Target, a general stress protein from Bacteroidota (possibly a single domain of it): MFHIMKTSEDLQAALDASQEKPIVIFKHSATCPFSAAAQIEVAHAKHDLDVYGIVLQYTPDLKMEIAEKLDVEHQSPQAITVYKGKAVNHYWRGDIQERTLKNEVKELTEA

Starting antibody Fv: VH: EVQLQQSGAELVRPGASVKLSCKASGYDLTYRNIHWVKQTPVHGLEWIGAISLSDGATVYNQKFKGKATLTADISSTTAYMELRSLTSEDSAVYFCISAPDDVVRFYWGQGTTLTVSS VL: DIVMTQSPSSLAVSAGEKVTLSCKSSQSYFDVFIGGDLLAWYQQKPGLSPTLLIYWASNRASGVPDRFTGSGSGTDFTLTITSVQAEDLAVYYCKQTHLSMTFGGGTKLEIK

A model of the two together, with the target as the first chain:
């Protein structure tokens, strides 16, 4: 499942949803030369995972709000696994992989 | 707003190397990438590669691996491109381009003309 | 290798005429998060750096006159200039950014 976040309220809804089950927040840029493989991995992962995405060109203000609320330094591209309103792990560039995200969400769900 | 200031025109002999610079200045340069592009009448605009000003990571067009080396001085926000083993085929205008991660517009430097002549 | 093919390579028209420039790519550059193609058009006037006209296939950049229109999707894209002006003398490039930054060969537009 995939949701595009555009406002602070959208981000809060994602954090609220993370109370029920793990989610993935994905920061996407249309201009980042390092993003292509990560984009493909997340596009595949969203079939099985709850992905909340931000397109940095649409909502640059959320870039830093996410970093502040989750205490995770901004990177581009970035995937953050979130459970119960807190970042569990974060991944950058080539570390963003469908298998990694699915395995972590499965482990958090089984805990 | 971002501004890119490129180094001046170069006249060099075949077989030499040259190092071109691109100094970025302006609002919030964190998370910026600098691209390099070659322009000739025959091939138009060709992408050479990019470098991150956040950590110096690079990505290259395979055509230019072995010809171009991208480096950066992160503290001065200056990107460099070294071209080695110059031939007349390397004569071109070279542009650097700033690519912020949260806007749609790329910012172009003014270009550096390189002439390789005996 | 990704290939961007522009046509025509050059043309000359009278002021006020309509022109249509073609850009074809060897593969699609659709971005599933943007919901569109990452195809841009640039104008390069003599002696100057290229400037952005159109981004994401059809969005006009700030300050670009209404006579410039981008259209198309997938692998076939078009830049249309209605009522060409003398100041439109330039080379026009298409560009994509998805995996790498790739440009077409350019279309040189001259005003008679």
């Amino acid at each position: 499942m995939f949701h595009i976040m555009k406002t602070s309220e959208d981000l809060q809804a994602a954090l609220d949803a993370s109370q029920e089950k793990p989610i993935v927040i994905f920061k996407h840029s249309a201009t980042c030369p390092f993003s292509a493989a990560a984009q493909i991995e997340v596009a595949h992962a969203k079939h099985d995972l709850d992905v909340y995405g931000i397109v940095l060109q649409y909502t640059p203000d959320l870039k830093m709000e996410i970093a502040e609320k989750l205490d995770v330094e901004h990177q581009s591209p970035q995937a953050i696994t979130v459970y119960k309103g807190k970042a569990v792990n974060h991944y950058w560039r080539g570390d963003i992989q469908e298998r990694t995200l699915k395995n972590e969400v499965k482990e958090l769900t089984e805990a | 707003e971002v501004q890119l200031q490129q180094s001046g025109a170069e006249l060099v002999r075949p077989g030499a190397s040259v190092k071109l610079s691109c100094k970025a200045s302006g609002y919030d340069l964190t998370y910026r990438n600098i691209h390099w592009v070659k322009q000739t009448p025959v091939h138009g605009l060709e992408w050479i590669g990019a470098i991150s000003l956040s950590d110096g990571a690079t990505v290259y067009n395979q055509k230019f691996k072995g010809k171009a080396t991208l480096t950066a001085d992160i503290s001065s926000t200056t990107a460099y491109m070294e071209l080695r083993s110059l031939t007349s085929e390397d004569s071109a205008v070279y542009f650097c381009i700033s690519a912020p991660d949260d806007v749609v517009r790329f910012y172009w430097g003014q270009g550096t003309t390189l002439t390789v002549s005996s | 290798d990704i290939v961007m093919t522009q046509s025509p390579s050059s043309l000359a028209v009278s002021a006020g005429e309509k022109v249509t420039l073609s850009c074809k790519s060897s593969q699609s550059y659709f971005d599933v998060f943007i919901g569109g193609d990452l195809l841009a058009w640039y104008q390069q006037k003599p002696g100057l750096s290229p400037t952005l006209l159109i981004y994401w296939a059809s969005n006009r950049a700030s300050g670009v006159p209404d006579r410039f229109t981008g259209s198309g999707s997938g692998t076939d894209f078009t830049l249309t200039i209605t009522s060409v002006q003398a100041e439109d003398l330039a080379v026009y490039y298409c560009k994509q950014t998805h995996l790498s930054m790739t440009f077409g060969g350019g279309t040189k537009l001259e005003i008679k």

The site ran from a hydrophobic patch around F2, F26 and V42, through the H28 to F34 segment, to L56, Q57 and the charged K63 and R93. Target residues carry no prefix, while H: and L: mark the binder's heavy and light chains, each numbered sequentially. All structures and binding outcomes were computed, not measured. Each trial was compared with the parent sequence, the best design up to that point.

## Trial 1: H:N33->H + H:D102->I

H:N33, in CDR-H1, lay against P33, and H:D102, in CDR-H3, contacted L56 and P60 and formed a salt bridge with K63. The pair was classified as affinity-reducing in the prediction. The histidine spread over C32, P33 and F34, but the isoleucine only grazed its neighbours. Weaker packing at H:102 may have contributed, although the edits were not separated.

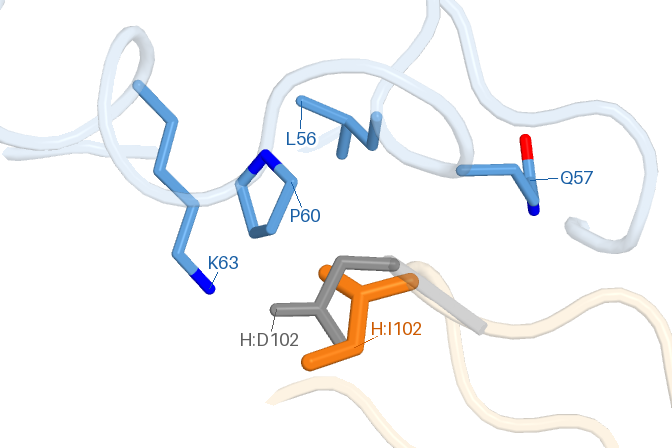
H:D102->I near L56, Q57, P60 and K63, with the old side chain gray, the new one orange and target residues blue. These views use one predicted model apiece and draw its polar contacts as dashes; some don't hold up in repeat predictions, and the text doesn't count them.

## Trial 2: H:D101->K

H:D101, in CDR-H3, hydrogen-bonded through the backbone to S29 and Q57, touched L56 and S76, bonded to H74 and formed a salt bridge with K63. In comparison to the parent sequence, the variant showed a large loss of predicted affinity. It could not be placed reliably on the target. A positive charge facing K63 probably replaced attraction with repulsion.

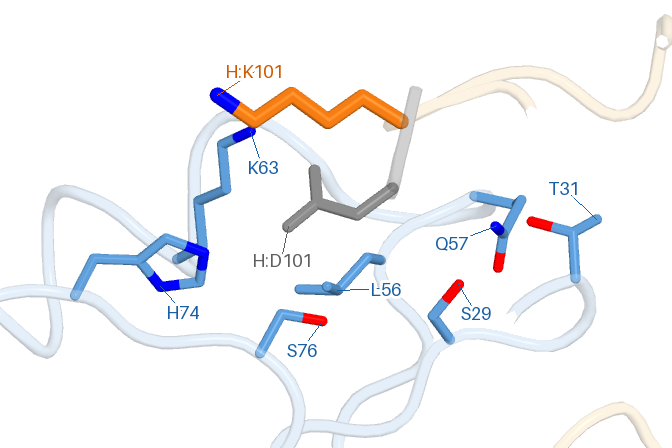
H:D101->K with S29, Q57, K63, H74 and S76.

## Trial 3: H:D102->H

The aspartate rested on L56 and P60 and paired with K63. Of the parent sequence and this variant, neither was the better predicted binder. Histidine kept the packing and hydrogen-bonded to K63, while H:A99 settled against T31. A negative charge therefore appeared dispensable here.

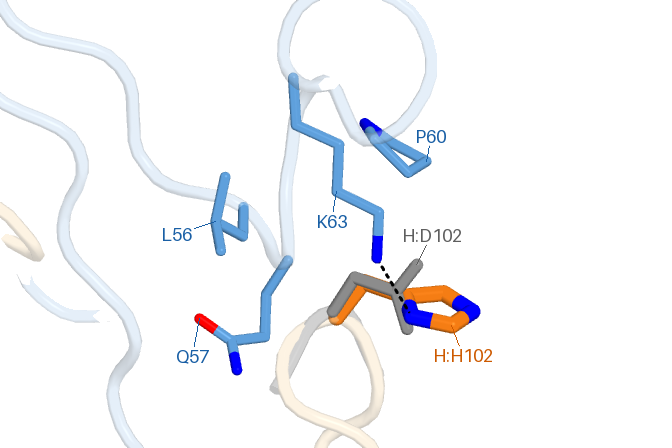
H:D102->H with L56, Q57, P60 and K63.

## Trial 4: H:S52->E

H:S52, in CDR-H2, only brushed F34 and R93. The variant was predicted to bind about as strongly as the parent sequence. Glutamate formed a salt bridge with R93, H:D101 bonded to S76, and L:F33 reached I4 and G53. The new ion pair may have added little because H:D55 already engaged R93.

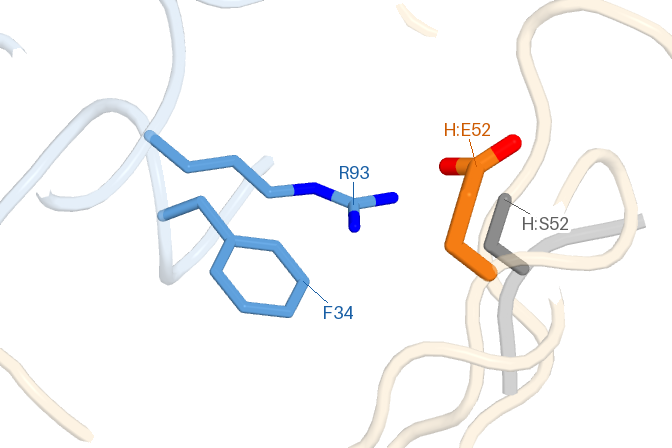
H:S52->E with F34 and R93.

## Trial 5: H:V59->P + H:A99->S

H:V59, in CDR-H2, lay against F34, and H:A99, in CDR-H3, made marginal contact with T31. Introduced together, the edits severely impaired predicted binding. No dependable model of the complex emerged. Proline lacks a backbone NH and may have distorted the strand flanking CDR-H2, but a contribution from the serine could not be excluded.

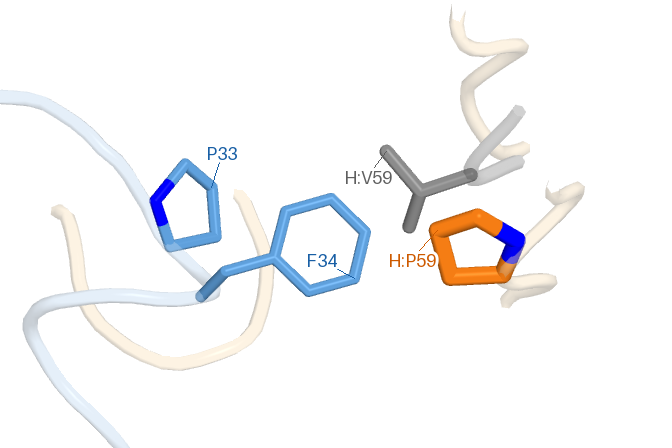
H:V59->P with P33 and F34.

## Trial 6: H:D102->Y

The original side chain combined L56 and P60 packing with the K63 salt bridge. With tyrosine installed, the design was computed to be a roughly equivalent binder. The ring lay on L56 and P60 without bonding to K63. H:V103 gained a backbone hydrogen bond to T31, and L:I34 touched H28. Ring packing and these additions plausibly offset the lost charge.

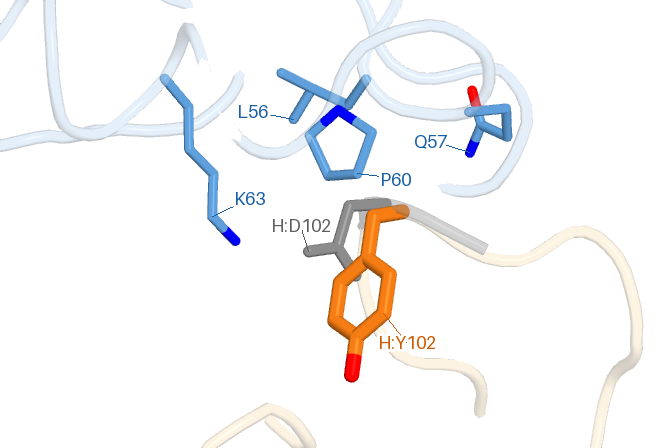
H:D102->Y with L56, Q57, P60 and K63.

## Trial 7: L:I34->V

L:I34, in CDR-L1, contacted A30 and V55. The edit was classified as affinity-enhancing in the prediction and was carried forward. Valine, shorter by a methylene group, kept V55 and released A30, while H:D101 gained a hydrogen bond to S76. The smaller residue may have let the binder seat better, though the contacts alone did not explain the gain.

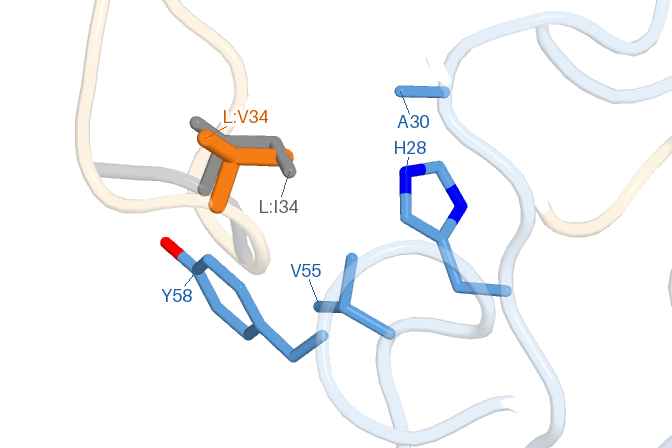
L:I34->V with H28, A30, V55 and Y58.

## Trial 8: H:D101->F

In the new parent sequence, H:D101 bonded to S29, Q57, H74 and S76, touched L56 and paired with K63. Relative to that design, the variant showed a steep drop in predicted affinity. Phenylalanine retained the backbone bonds and touched S76, but the side-chain bonds and salt bridge disappeared, as did the H:V103 backbone bond to Q57. A bulky nonpolar ring apparently could not satisfy this polar pocket.

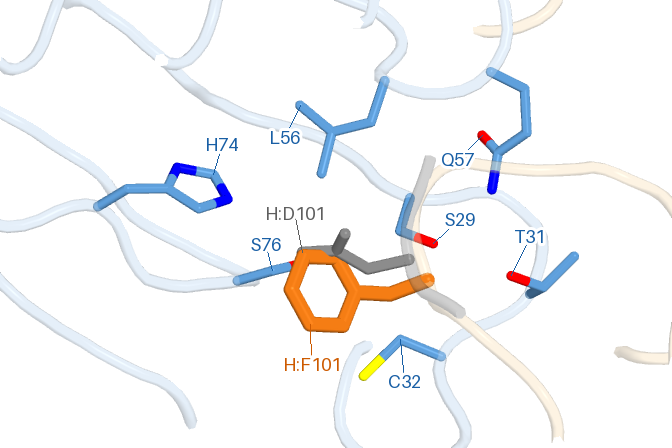
H:D101->F with S29, L56, Q57, H74 and S76.

## Trial 9: H:D102->Q + L:V34->M

H:D102 contacted L56, P60 and K63, and L:V34 rested on V55. Of the two designs, the parent sequence was by far the better predicted binder. Methionine extended to F2, I4 and H28, whereas glutamine only skimmed Q57 and K63. Although H:A99 and L:F30 gained contacts, H:D101 lost its links to K63 and H74. That disruption probably outweighed the added packing, but could not be assigned to either edit.

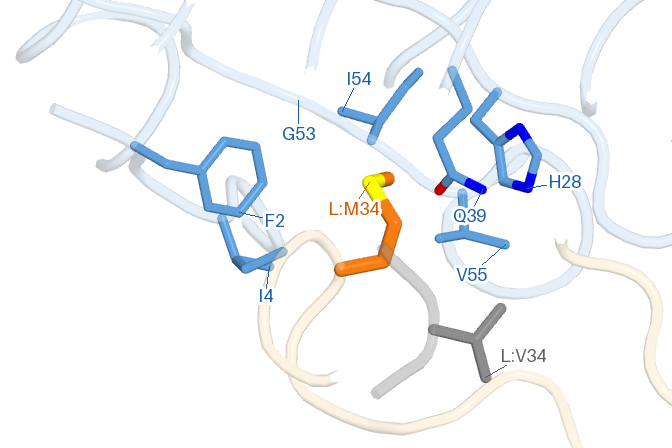
L:V34->M with F2, I4, H28 and V55.

## Trial 10: L:F33->R

L:F33, in CDR-L1, nestled among F2, F26, H28, Q39 and V42. The variant was predicted to bind less strongly than the parent sequence. Arginine retained only F2, and hydrogen bonds from L:D31 to H28, H:D101 to S76 and H:V103 to Q57 were lost. A flexible, charged side chain was probably a poor fit for this largely hydrophobic pocket.

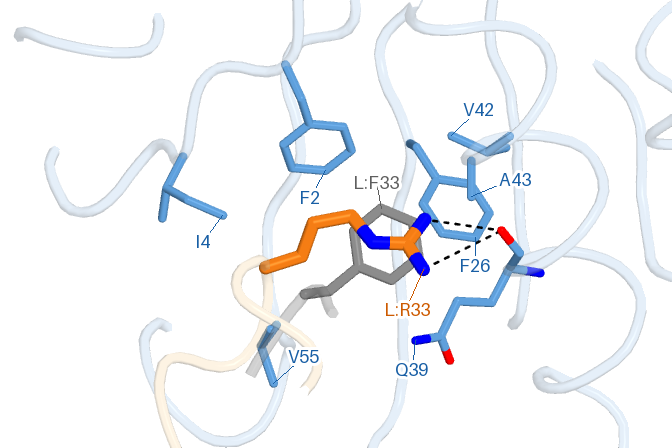
L:F33->R with F2, F26, Q39 and V42.

## Trial 11: H:D102->V

The aspartate again started against L56 and P60, paired with K63. When introduced, valine impaired predicted binding. It touched only L56, and neighbouring H:D101 lost its K63 salt bridge and S76 hydrogen bond. Since histidine and tyrosine had been tolerated, the likelier cause was shape rather than charge: a short, beta-branched residue missed P60 and may have shifted the loop.

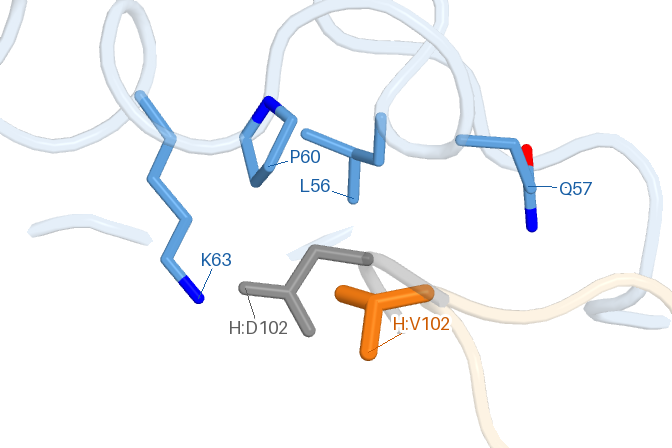
H:D102->V with L56, Q57, P60 and K63.

## Trial 12: H:D101->E + H:V103->G

H:D101 engaged S29, L56, Q57, K63, H74 and S76, while H:V103, also in CDR-H3, made a backbone hydrogen bond to Q57. With both edits installed, the design was computed to be a superior binder and became the parent sequence. Glutamate gave up H74 but kept the other partners, and glycine kept the Q57 bond. H:S54 bonded to R93, H:Y31 reached Q75 and H:A99 met T31, while H:A50 left P33. Glycine's flexibility may have accommodated the longer acid, but neither edit was tested alone.

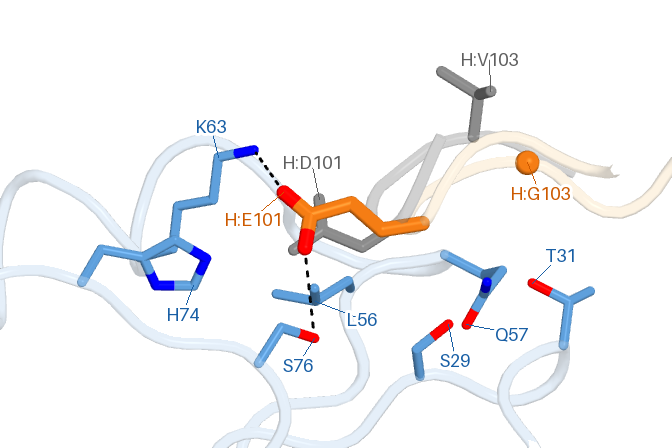
H:D101->E + H:V103->G with S29, L56, Q57, K63, H74 and S76.

## Trial 13: L:F33->Q + L:L99->I

L:F33 now contacted I4, V51 and G53 as well as its earlier partners, and L:L99, in CDR-L3, lay along A36, A37 and I40. The combination was classified as affinity-reducing in the prediction. Glutamine hydrogen-bonded to Q39, as did L:D31, but lost I4, V42, V51 and G53. Isoleucine kept only A36, and the recent heavy-chain gains vanished. Reduced hydrophobic packing at either position could have been responsible.

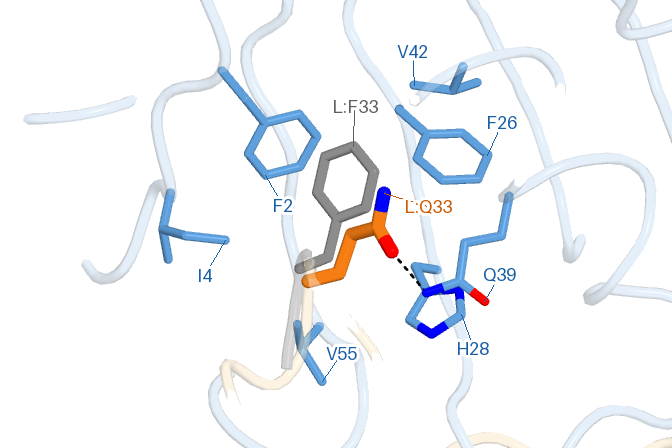
L:F33->Q with F2, I4, F26, H28, Q39 and V42.

## Trial 14: H:S52->D

H:S52 by now touched F34 and hydrogen-bonded to R93. Compared with the parent sequence, the variant showed essentially no change in predicted affinity. Aspartate kept F34 and formed a salt bridge with R93. However, H:R32 came close to the like-charged R93, H:S54 lost its bond there, and H:Y31 lost its H74 bond and Q75 contact. As with glutamate, the extra ion pair seemed to bring no net benefit.

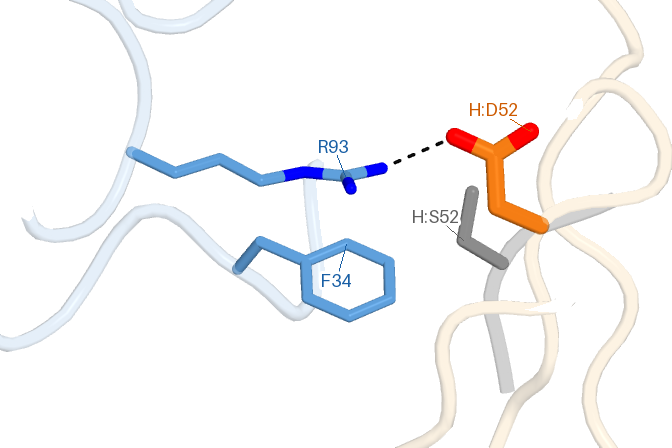
H:S52->D with F34 and R93.

## Trial 15: H:P100->R + L:D31->E

H:P100, in CDR-H3, made a backbone hydrogen bond to T31, and L:D31, in CDR-L1, touched and hydrogen-bonded to H28. Of the two designs, the parent sequence was predicted to bind far better. The variant's position on the target was too uncertain to interpret. Losing proline's rigidity or lengthening the acid beside H28 might each have been disruptive.

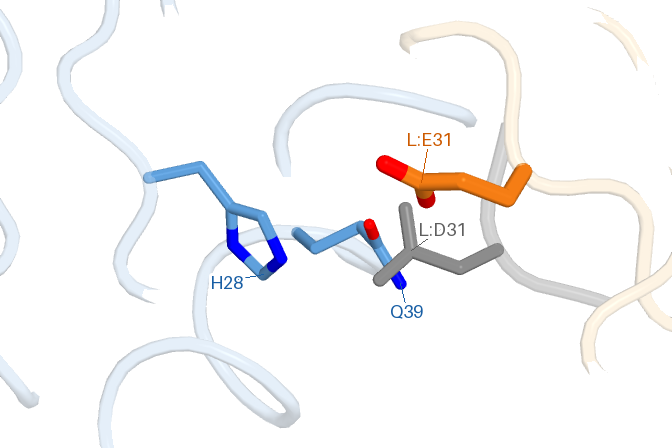
L:D31->E with H28 and Q39.

## Final design

The best design overall came from trial 12 and carried L:I34->V + H:D101->E + H:V103->G. It was predicted to bind far better than the starting Fv, with a moderately confident interface.

Final sequence: VH: EVQLQQSGAELVRPGASVKLSCKASGYDLTYRNIHWVKQTPVHGLEWIGAISLSDGATVYNQKFKGKATLTADISSTTAYMELRSLTSEDSAVYFCISAPEDGVRFYWGQGTTLTVSS VL: DIVMTQSPSSLAVSAGEKVTLSCKSSQSYFDVFVGGDLLAWYQQKPGLSPTLLIYWASNRASGVPDRFTGSGSGTDFTLTITSVQAEDLAVYYCKQTHLSMTFGGGTKLEIK

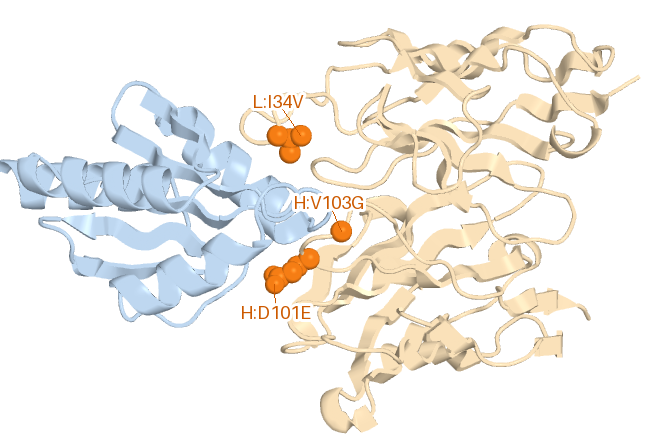
The final complex, with the target pale blue, the binder pale orange and side chains differing from the start as orange spheres.

## What the predictions favored

The predictions pointed to two anchors: an acid at H:101, facing K63 and S76 with its backbone bonded to S29 and Q57, and phenylalanine at L:33, filling the pocket around F2, F26 and V42. They favored glutamate at H:101 together with glycine at H:103, and valine over isoleucine at L:34. H:102 accepted aspartate, histidine or tyrosine, all of which reached both L56 and P60. Supporting contacts came from H:D55 at R93, L:D31 at H28, L:W56 at Y58 and L:L99 at I40, while an added acid at H:52 offered no predicted gain.

The predictions disfavored lysine or phenylalanine at H:101, arginine at L:33 and valine at H:102. Glutamine at L:33, methionine at L:34, proline at H:59 and arginine at H:100 also warranted caution, although each fared poorly only as part of a pair.